A tyrosine in a loop, set between a glycine and a threonine, was the landmark of this site on the target, a NitT/TauT family transport system substrate-binding protein from Actinomycetes.

Target sequence: MISRRHLLAAGGLTALVAAGCSPADEPAPSPDPAVTVGLTYIPNVQFCAFYLGLKEGLFEDVDVTIRHHGEQEDLFGALARDQEQLVYASSDEAVVAGQELVTVATSYQRYPVEVLFLGQAGDLSELRGKTLGIPGRFGSSYYAALAAMESAGLTEDDLTLQEIGYTQVSAMATGKVDAIMGFTNNELVQLEMMGVEVSKVPISEEPMLVGPGLITTPDRADEPAVAAVVAGLLAAERRVVEDPAAAIEATKEHVPALADPAQLEMAQRVLEATIELWRDPSGEVSVDVDPAAMRRMEEFLTGAGIVSG

The starting design was a 73-residue minibinder: ELPVLEYFGPEHAELKEEFKEFLEDFAESGGDLEDFVDAMIDFYDEHPELYRIFNDYSFNLLDLYREIKEEYQ

The two are predicted to dock like this:
């Protein structure tokens, strides 16, 4: 049973009021600025840096609240209405959503969507003549499919791009498709746990798309409160790497299903894969935005006809 | 009853009922996992709004198939 007391924000202005008379009154410390970070609808281990960061007080000089969106909520709608100040979302989707969004941190230093072939495959040219499954012609899976085809010099005349909804794992396991666009920290983990033989192939040699990070508006991008959240996210991701078990425990407070041992094992493997996506080419956790990768992505999405005015 | 049905909000009530009937019809057919994948792909094609309902990593079609076989026999 959850009481209303359990709904109080843990955001902590510890107001220390020093009683005393002095020749000059010192002003009380200003409370930390409040920032709400929007997260997608279903709490999940992929958000563990926020869960652990809040639990351990790693967002310094800013009062962070996380809010999981509603099931029908536009990804950037609350940001546009100034009801949230940041959204944790994929930068490729932010670029597609509109020209007034700015990426201030890139959490996934490595792009998470790759081509997953059933069986053995060595490169993207092997898509020729194959059926490639995607949920639909939207979102990162679709943009990644287009990037993979461009990288391989292929068009939709060279393969079957099949819209299969969120059936990718099962369609792969039953041989209904030859390949899928899959997240290396989701579909790949599930396929490996099922013992399905899969080959993963990156969508490009150079980054053509940019994945999850912190998204805001241009007028907020330089605010000290936003910079404080970015610093806190980096600290939290590093803390997760230091102690993945603590991240899982923090996640359990948000994801009751992890009481089930099979769900727990899945979450642990997803976390291991997610941590590797946070690493830059040197192997270090970083949230730095790569301006060249952002420009390549904008050029690609425009040239593909995905970004429109 | 089936956990997957809890993802449908009130504004998707008609789709929820249609999906529930689809699952019941599939269970009565006696189809296997391969048949379920085919049926689900067809259902998504008719109802693309499902991707807004099942758009997170936590949904697993294999688990749903097992639940249907257990629930409806």
């Amino acid at each position: 049973m959850i009481s209303r007391r359990h709904l109080l924000a843990a955001g902590g202005l510890t107001a220390l009021v020093a009683a005393g008379c002095s020749p000059a009154d010192e002003p009380a410390p200003s409370p930390d600025p409040a920032v709400t970070v929007g997260l997608t609808y279903i709490p999940n281990v992929q958000f563990c840096a926020f869960y652990l960061g809040l639990k351990e007080g790693l967002f310094e000089d800013v009062d962070v609240t996380i809010r999981h969106h509603g099931e029908q909520e536009d990804l950037f709608g609350a940001l546009a209405r100034d009801q949230e100040q940041l959204v944790y979302a994929s930068s490729d989707e932010a670029v597609v959503a509109g020209q007034e969004l700015v990426t201030v941190a890139t959490s996934y230093q490595r792009y998470p969507v790759e081509v997953l072939f059933l069986g053995q495959a060595g490169d993207l040219s092997e898509l020729r003549g194959k059926t490639l499954g995607i949920p639909g012609r939207f979102g990162s899976s679709y943009y990644a499919a287009l990037a993979a085809m461009e990288s391989a010099g292929l068009t939709e005349d060279d393969l079957t791009l099949q819209e299969i909804g969120y059936t990718q794992v099962s369609a792969m396991a039953t041989g209904k498709v030859d390949a899928i666009m899959g997240f290396t920290n989701n579909e790949l983990v599930q396929l490996e746990m099922m013992g399905v033989e899969v080959s993963k192939v990156p969508i490009s040699e150079e980054p053509m798309l940019v994945g999850p990070g912190l998204i805001t508006t241009p007028d907020r991008a330089d605010e000290p409160a936003v910079a404080a959240v970015v610093a806190g996210l980096l600290a939290a991701e590093r803390r997760v790497v230091e102690d993945p078990a603590a991240a899982i425990e923090a996640t359990k407070e948000h994801v009751p299903a992890l009481a089930d041992p099979a769900q727990l094992e899945m979450a642990q493997r997803v976390l291991e894969a997610t941590i590797e996506l946070w690493r830059d080419p040197s192997g270090e956790v970083s949230v730095d935005v790569d301006p060249a990768a952002m420009r390549r992505m904008e050029e690609f999405l425009t040239g593909a006809g995905i970004v429109s005015g | 009853e089936l956990p997957v049905l809890e993802y449908f909000g009130p504004e998707h009530a008609e789709l929820k009922e249609e999906f529930k009937e689809f699952l019941e019809d599939f269970a009565e057919s006696g189809g296997d996992l391969e048949d379920f994948v085919d049926a689900m792909i067809d259902f998504y094609d008719e109802h693309p709004e499902l991707y807004r309902i099942f758009n997170d990593y936590s949904f697993n079609l294999l688990d749903l198939y097992r639940e249907i076989k257990e629930e409806y026999q």

All structures and effects on binding here were computed rather than measured, with each outcome reflecting how a predictive model judged the interface.

That tyrosine, target Y166, lay against binder Y44 and Y51. The binder's third helix ran along the target from I164 to K176, and the loop between its fourth and fifth helices reached target Q46 and N186. Each variant was compared with the reference, meaning the best design up to that point.

The first variant, N55A, left predicted affinity about the same and was not kept. Binder N55, in the loop after helix 4, had only grazed target Y166, which suggests there was little to lose. The alanine variant could not be placed reliably.

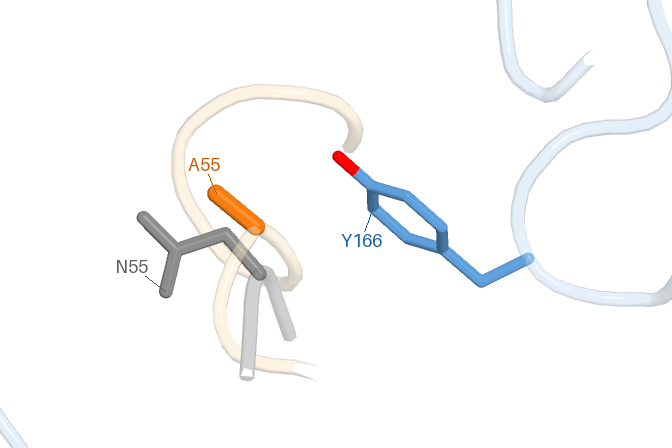
N55A beside target Y166, with the old side chain in gray, the new one in orange and the target in blue. Only one of the repeated predictions is pictured each time, with dashes for its possible hydrogen bonds; the text follows the consensus of the predictions, so the two can differ.

I41R was expected to hurt. In helix 3, binder I41 had rested against target I164 and T167. The variant gave no dependable pose, but a long, charged side chain plausibly suited this largely nonpolar contact poorly.

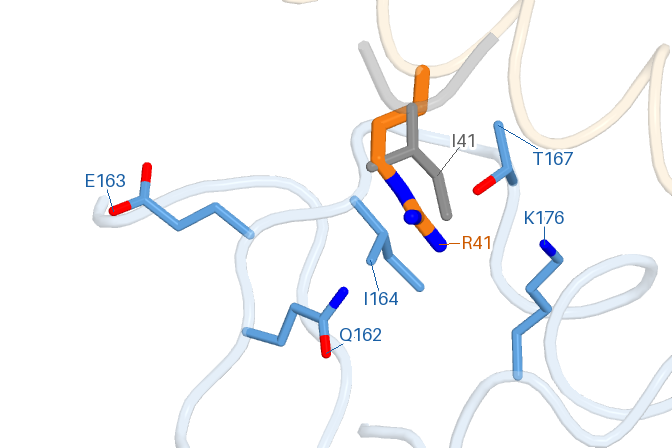
I41R with target E163, I164, T167 and K176.

I41Y, at the same position, was disfavored by the calculation, and its placement was also uncertain. Arginine and tyrosine are both larger and more polar than isoleucine, so the patch at target I164 and T167 seemed to prefer a compact aliphatic partner.

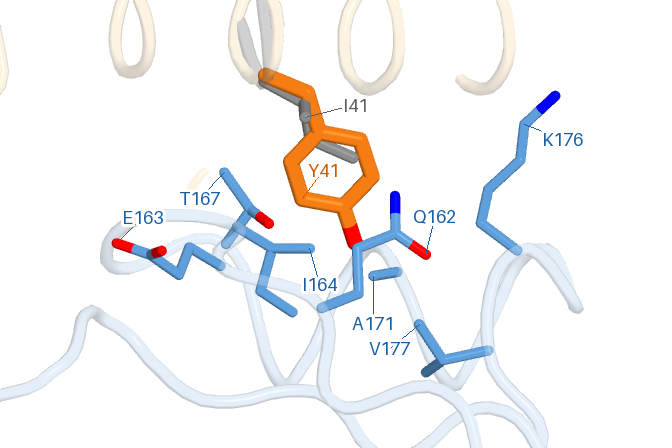
I41Y, overlaid on the earlier pose, near target I164, T167, A171 and K176.

With E11Q/Y57F, predicted affinity increased greatly. Binder loop residue 11 traded contact with target Q72 for a hydrogen bond to target E71, shedding a negative charge near that glutamate. Binder F57 kept the tyrosine's contacts with target Q46 and N186 and added F183 and N185, as though the ring settled in better without its hydroxyl.

Next door, binder D56 gained a hydrogen bond to target Q168 and contact with F183. In helix 3, binder E34 reached target T174, while binder D38 lost its packing against target K176. Neither edit was tested alone, so the credit belonged to the pair, which became the reference.

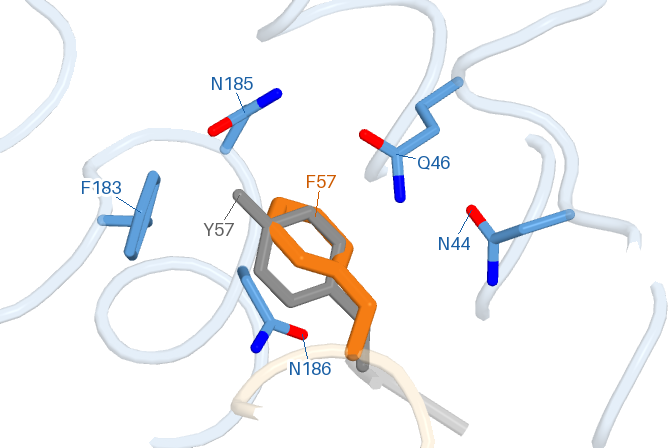
Y57F among target N44, Q46, F183, N185 and N186.

Y44L/N55Q was expected to be a much weaker binder. Binder Y44 had stretched from helix 3 across target G165, Y166 and T167, whereas binder N55 only brushed target Y41 and Y166. Leucine may have covered that stretch less well than a flat ring, but without a trustworthy pose or separate edits, the cause stayed open.

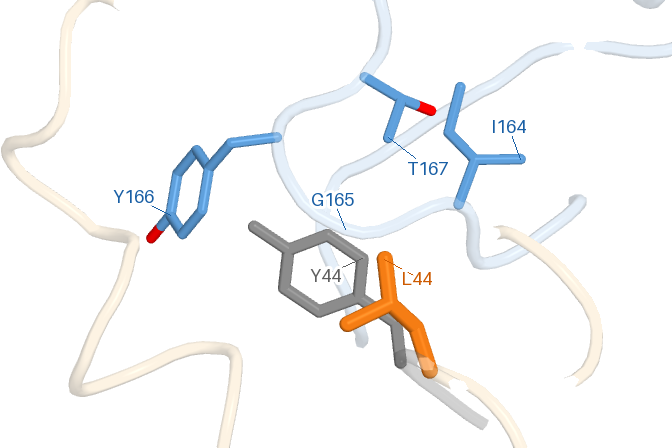
Y44L beside target I164, G165, Y166 and T167.

Predicted affinity decreased with F54P/D56N. Binder D56 had touched target Y166, F183 and E187, with a hydrogen bond to Q168 and a backbone hydrogen bond to N186; N56 held no consistent contact. Binder residue 54 went from skimming target Y166 to lying against target I42.

Binder D38 regained its packing with target K176, but binder R52, L62 and D63 lost contacts with target Q72, M194 and Q263, respectively. Proline restricts the backbone and might have reshaped the loop, though this variant alone could not separate the edits.

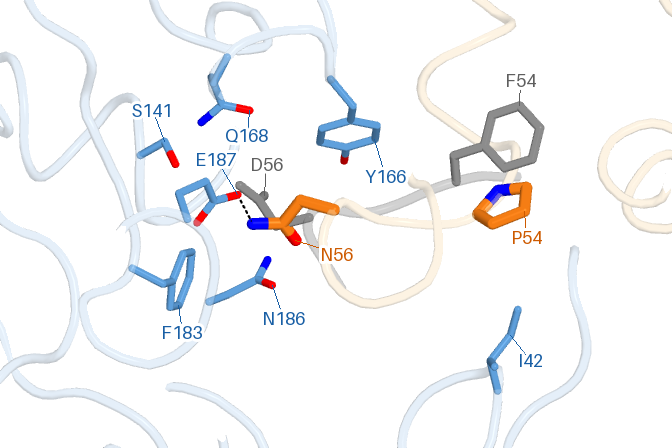
F54P and D56N with target I42, Y166, Q168, F183, N186 and E187.

The calculation strongly disfavored F57L/F59I. Binder F57 had nestled among target Q46, F183, N185 and N186, and binder F59 had leaned on target Y166. No reliable complex emerged, and a reasonable guess is that smaller, branched side chains could not replace one or both rings in this loop.

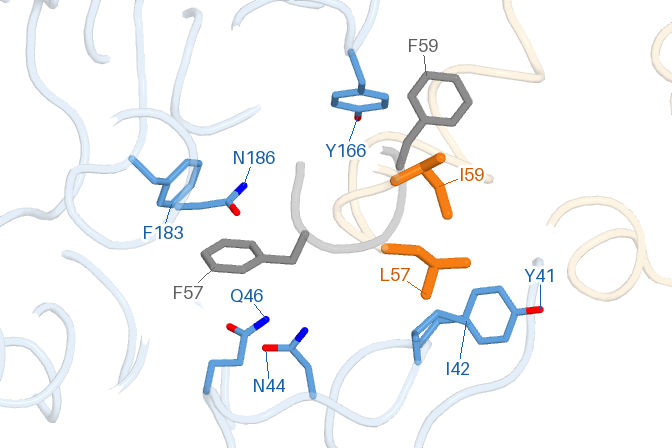
F57L and F59I, overlaid on the earlier pose, with target Q46, Y166, F183 and N186.

G9H/I53L was expected to hurt considerably. Both binder positions had faced target E71, loop residue G9 only marginally and I53 more closely from helix 4. The variant's binding geometry was unresolved. Histidine may have strained a turn suited to glycine, or leucine may have fitted differently, but the old contacts did not explain so large a drop.

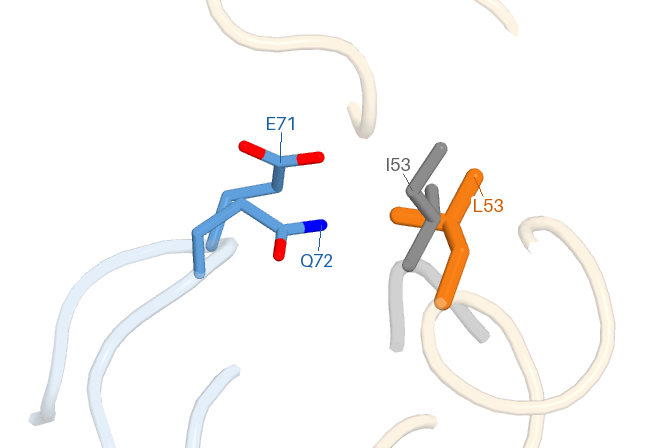
I53L, overlaid on the earlier pose, beside target E71 and Q72.

For V37A/L61Y, predicted affinity fell sharply. In helix 3, binder V37 had covered target S170 and A171, while alanine reached only S170. In helix 5, binder L61 had met target T167 and S170; tyrosine instead met V169 and S170, with a backbone hydrogen bond to target Q190.

The whole binder shifted, its L33 moving from target T174 to M194 and its E34 losing the salt bridge to target K176. Shrinking one side chain and enlarging another around target S170 probably upset the fit, despite new contacts elsewhere.

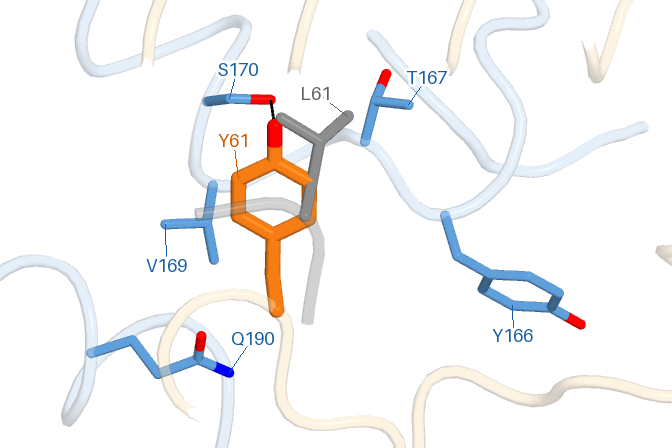
L61Y with target Y166, T167, V169, S170 and Q190.

N55S was favored by the calculation and joined E11Q/Y57F in the reference. Asparagine had made glancing contact with target Y41 and Y166, and serine did so with Y166 alone, so the contacts did not explain the gain. Since alanine had been neutral in the starting design, small size alone seemed insufficient; the hydroxyl may have helped shape the binder's loop.

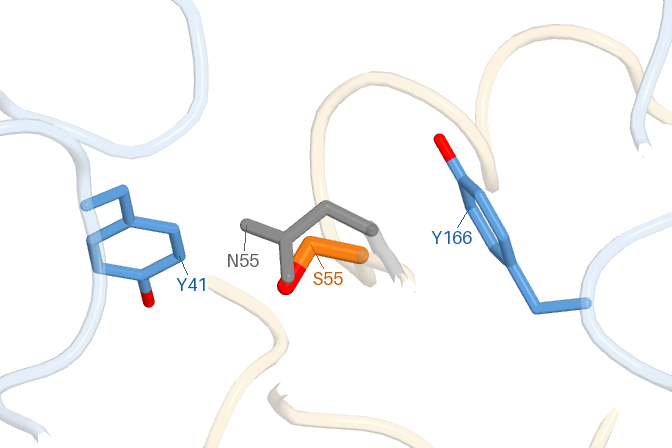
N55S near target Y41 and Y166.

F8Y/D38W was expected to be a far weaker binder. Binder D38 had formed a salt bridge from helix 3 to target K176, while binder loop residue F8 scarcely reached target E71. Replacing a charge partner with a bulky, neutral ring was a plausible cost, although the edits came together and the new pose was uncertain.

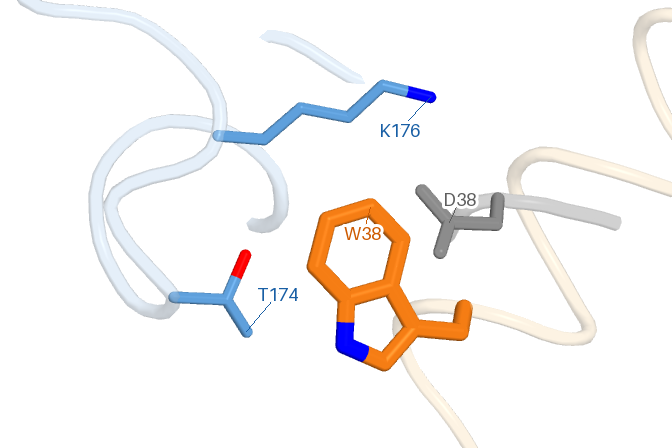
D38W beside target T174 and K176.

S58Y brought a large decrease in predicted affinity. The tyrosine touched target I42, as serine had, but binder H12 and R52 lost their packing against target Q72, and binder D56 lost its hydrogen bond to target Q168. Accommodating a large ring in this loop apparently disturbed other parts of the interface.

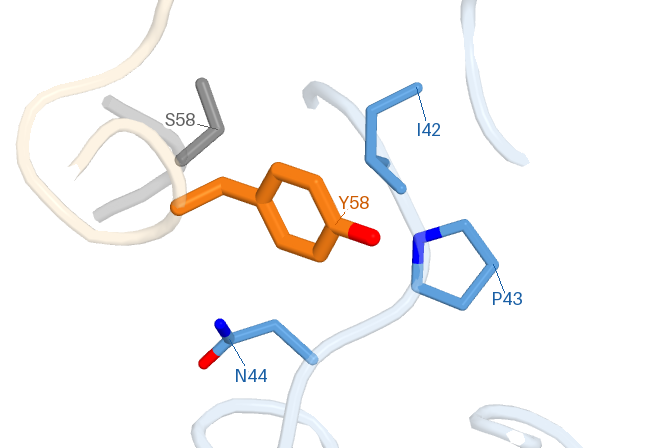
S58Y next to target I42, P43 and N44.

D56L/F57D was heavily disfavored by the calculation. Leucine had no polar group to replace binder D56's hydrogen bond to target Q168. Aspartate put a charge where the ring of binder F57 had lain among target N44, Q46, F183, N185 and N186. Either change could have been costly, and no credible pose was available to distinguish them.

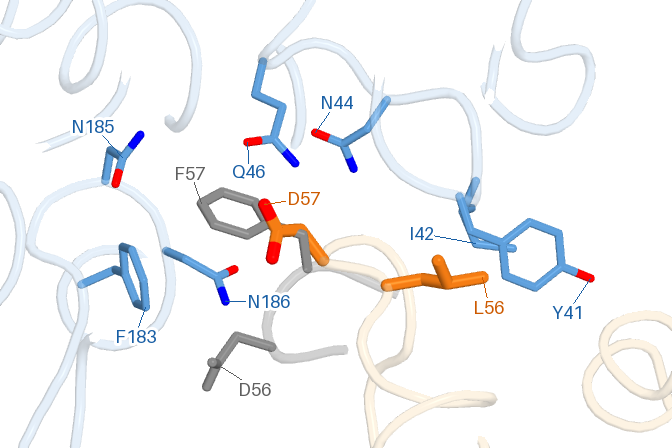
D56L and F57D, overlaid on the earlier pose, with target N44, Q46, F183, N185 and N186.

S58W/L62S was expected to hurt badly. Binder residue 58 left target I42 for N44, V45, M266, A267 and V270. In helix 5, binder residue 62 exchanged nonpolar contact with target M194 for hydrogen bonding to target S170.

Meanwhile, binder R52 and F54 lost their packing with target Q72 and Y166, and binder D56 again lost its bond to target Q168. The resemblance to S58Y suggested that bulk at position 58 was disruptive even when it found new partners, though L62S may have contributed.

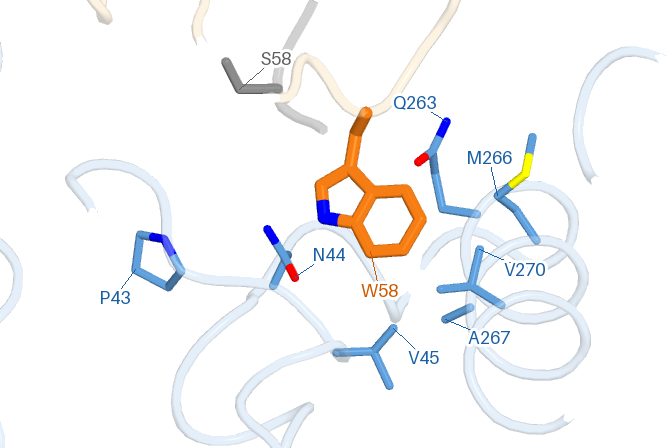
S58W among target N44, V45, M266, A267 and V270.

D56N/D63W was expected to be a stronger binder and became the reference. Binder N56 kept the aspartate's contacts, including the bonds to target Q168 and N186, without holding a negative charge close to target E187. In helix 5, binder residue 63 gave up a hydrogen bond to target Q263 and settled against A262.

Hydrogen bonds involving backbone appeared from binder Y51, R52 and F57 to target Y166, E73 and N44, respectively, while binder N60 lost its bond to target Q190. Relief of charge repulsion was a plausible reason, but D56N was never isolated. Its earlier, disfavored pairing with F54P suggested that the accompanying edit mattered.

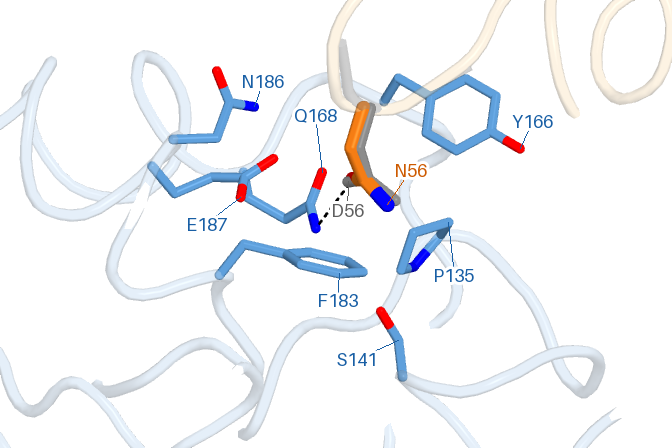
D56N with target Y166, Q168, F183, N186 and E187.

The best design overall was therefore E11Q/N55S/D56N/Y57F/D63W, with a predicted affinity far above that of the start: ELPVLEYFGPQHAELKEEFKEFLEDFAESGGDLEDFVDAMIDFYDEHPELYRIFSNFSFNLLWLYREIKEEYQ

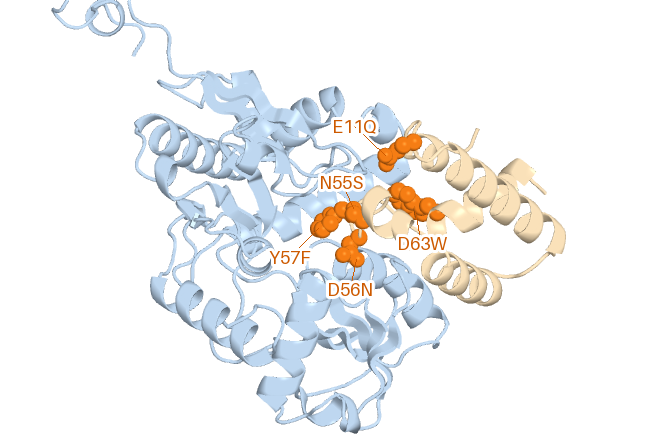
The final complex, with the target in pale blue, the binder in pale orange and the side chains changed from the start as orange spheres.

Against this target, the predictions favored a closely fitted binder loop: serine at 55, a polar residue at 56 able to bond to target Q168, phenylalanine at 57 against target Q46 and F183, and a small residue at 58 beside target I42. The best design also surrounded target Y166 with the rings of binder Y44, Y51, F54 and F59. Neutral amides at binder 11 and 56, near target glutamates, and tryptophan at 63 were favored, each as part of a pair.

Along the helices, the calculations preferred keeping aliphatic side chains at binder 37, 41, 61 and 62, and acids at 34 and 38 facing target K176. The clearest things to avoid were large polar residues at binder 41 and bulky rings at 58. Paired edits also argued against proline at 54, stripping aromatic rings from the interface, and gaining new contacts at the expense of established ones.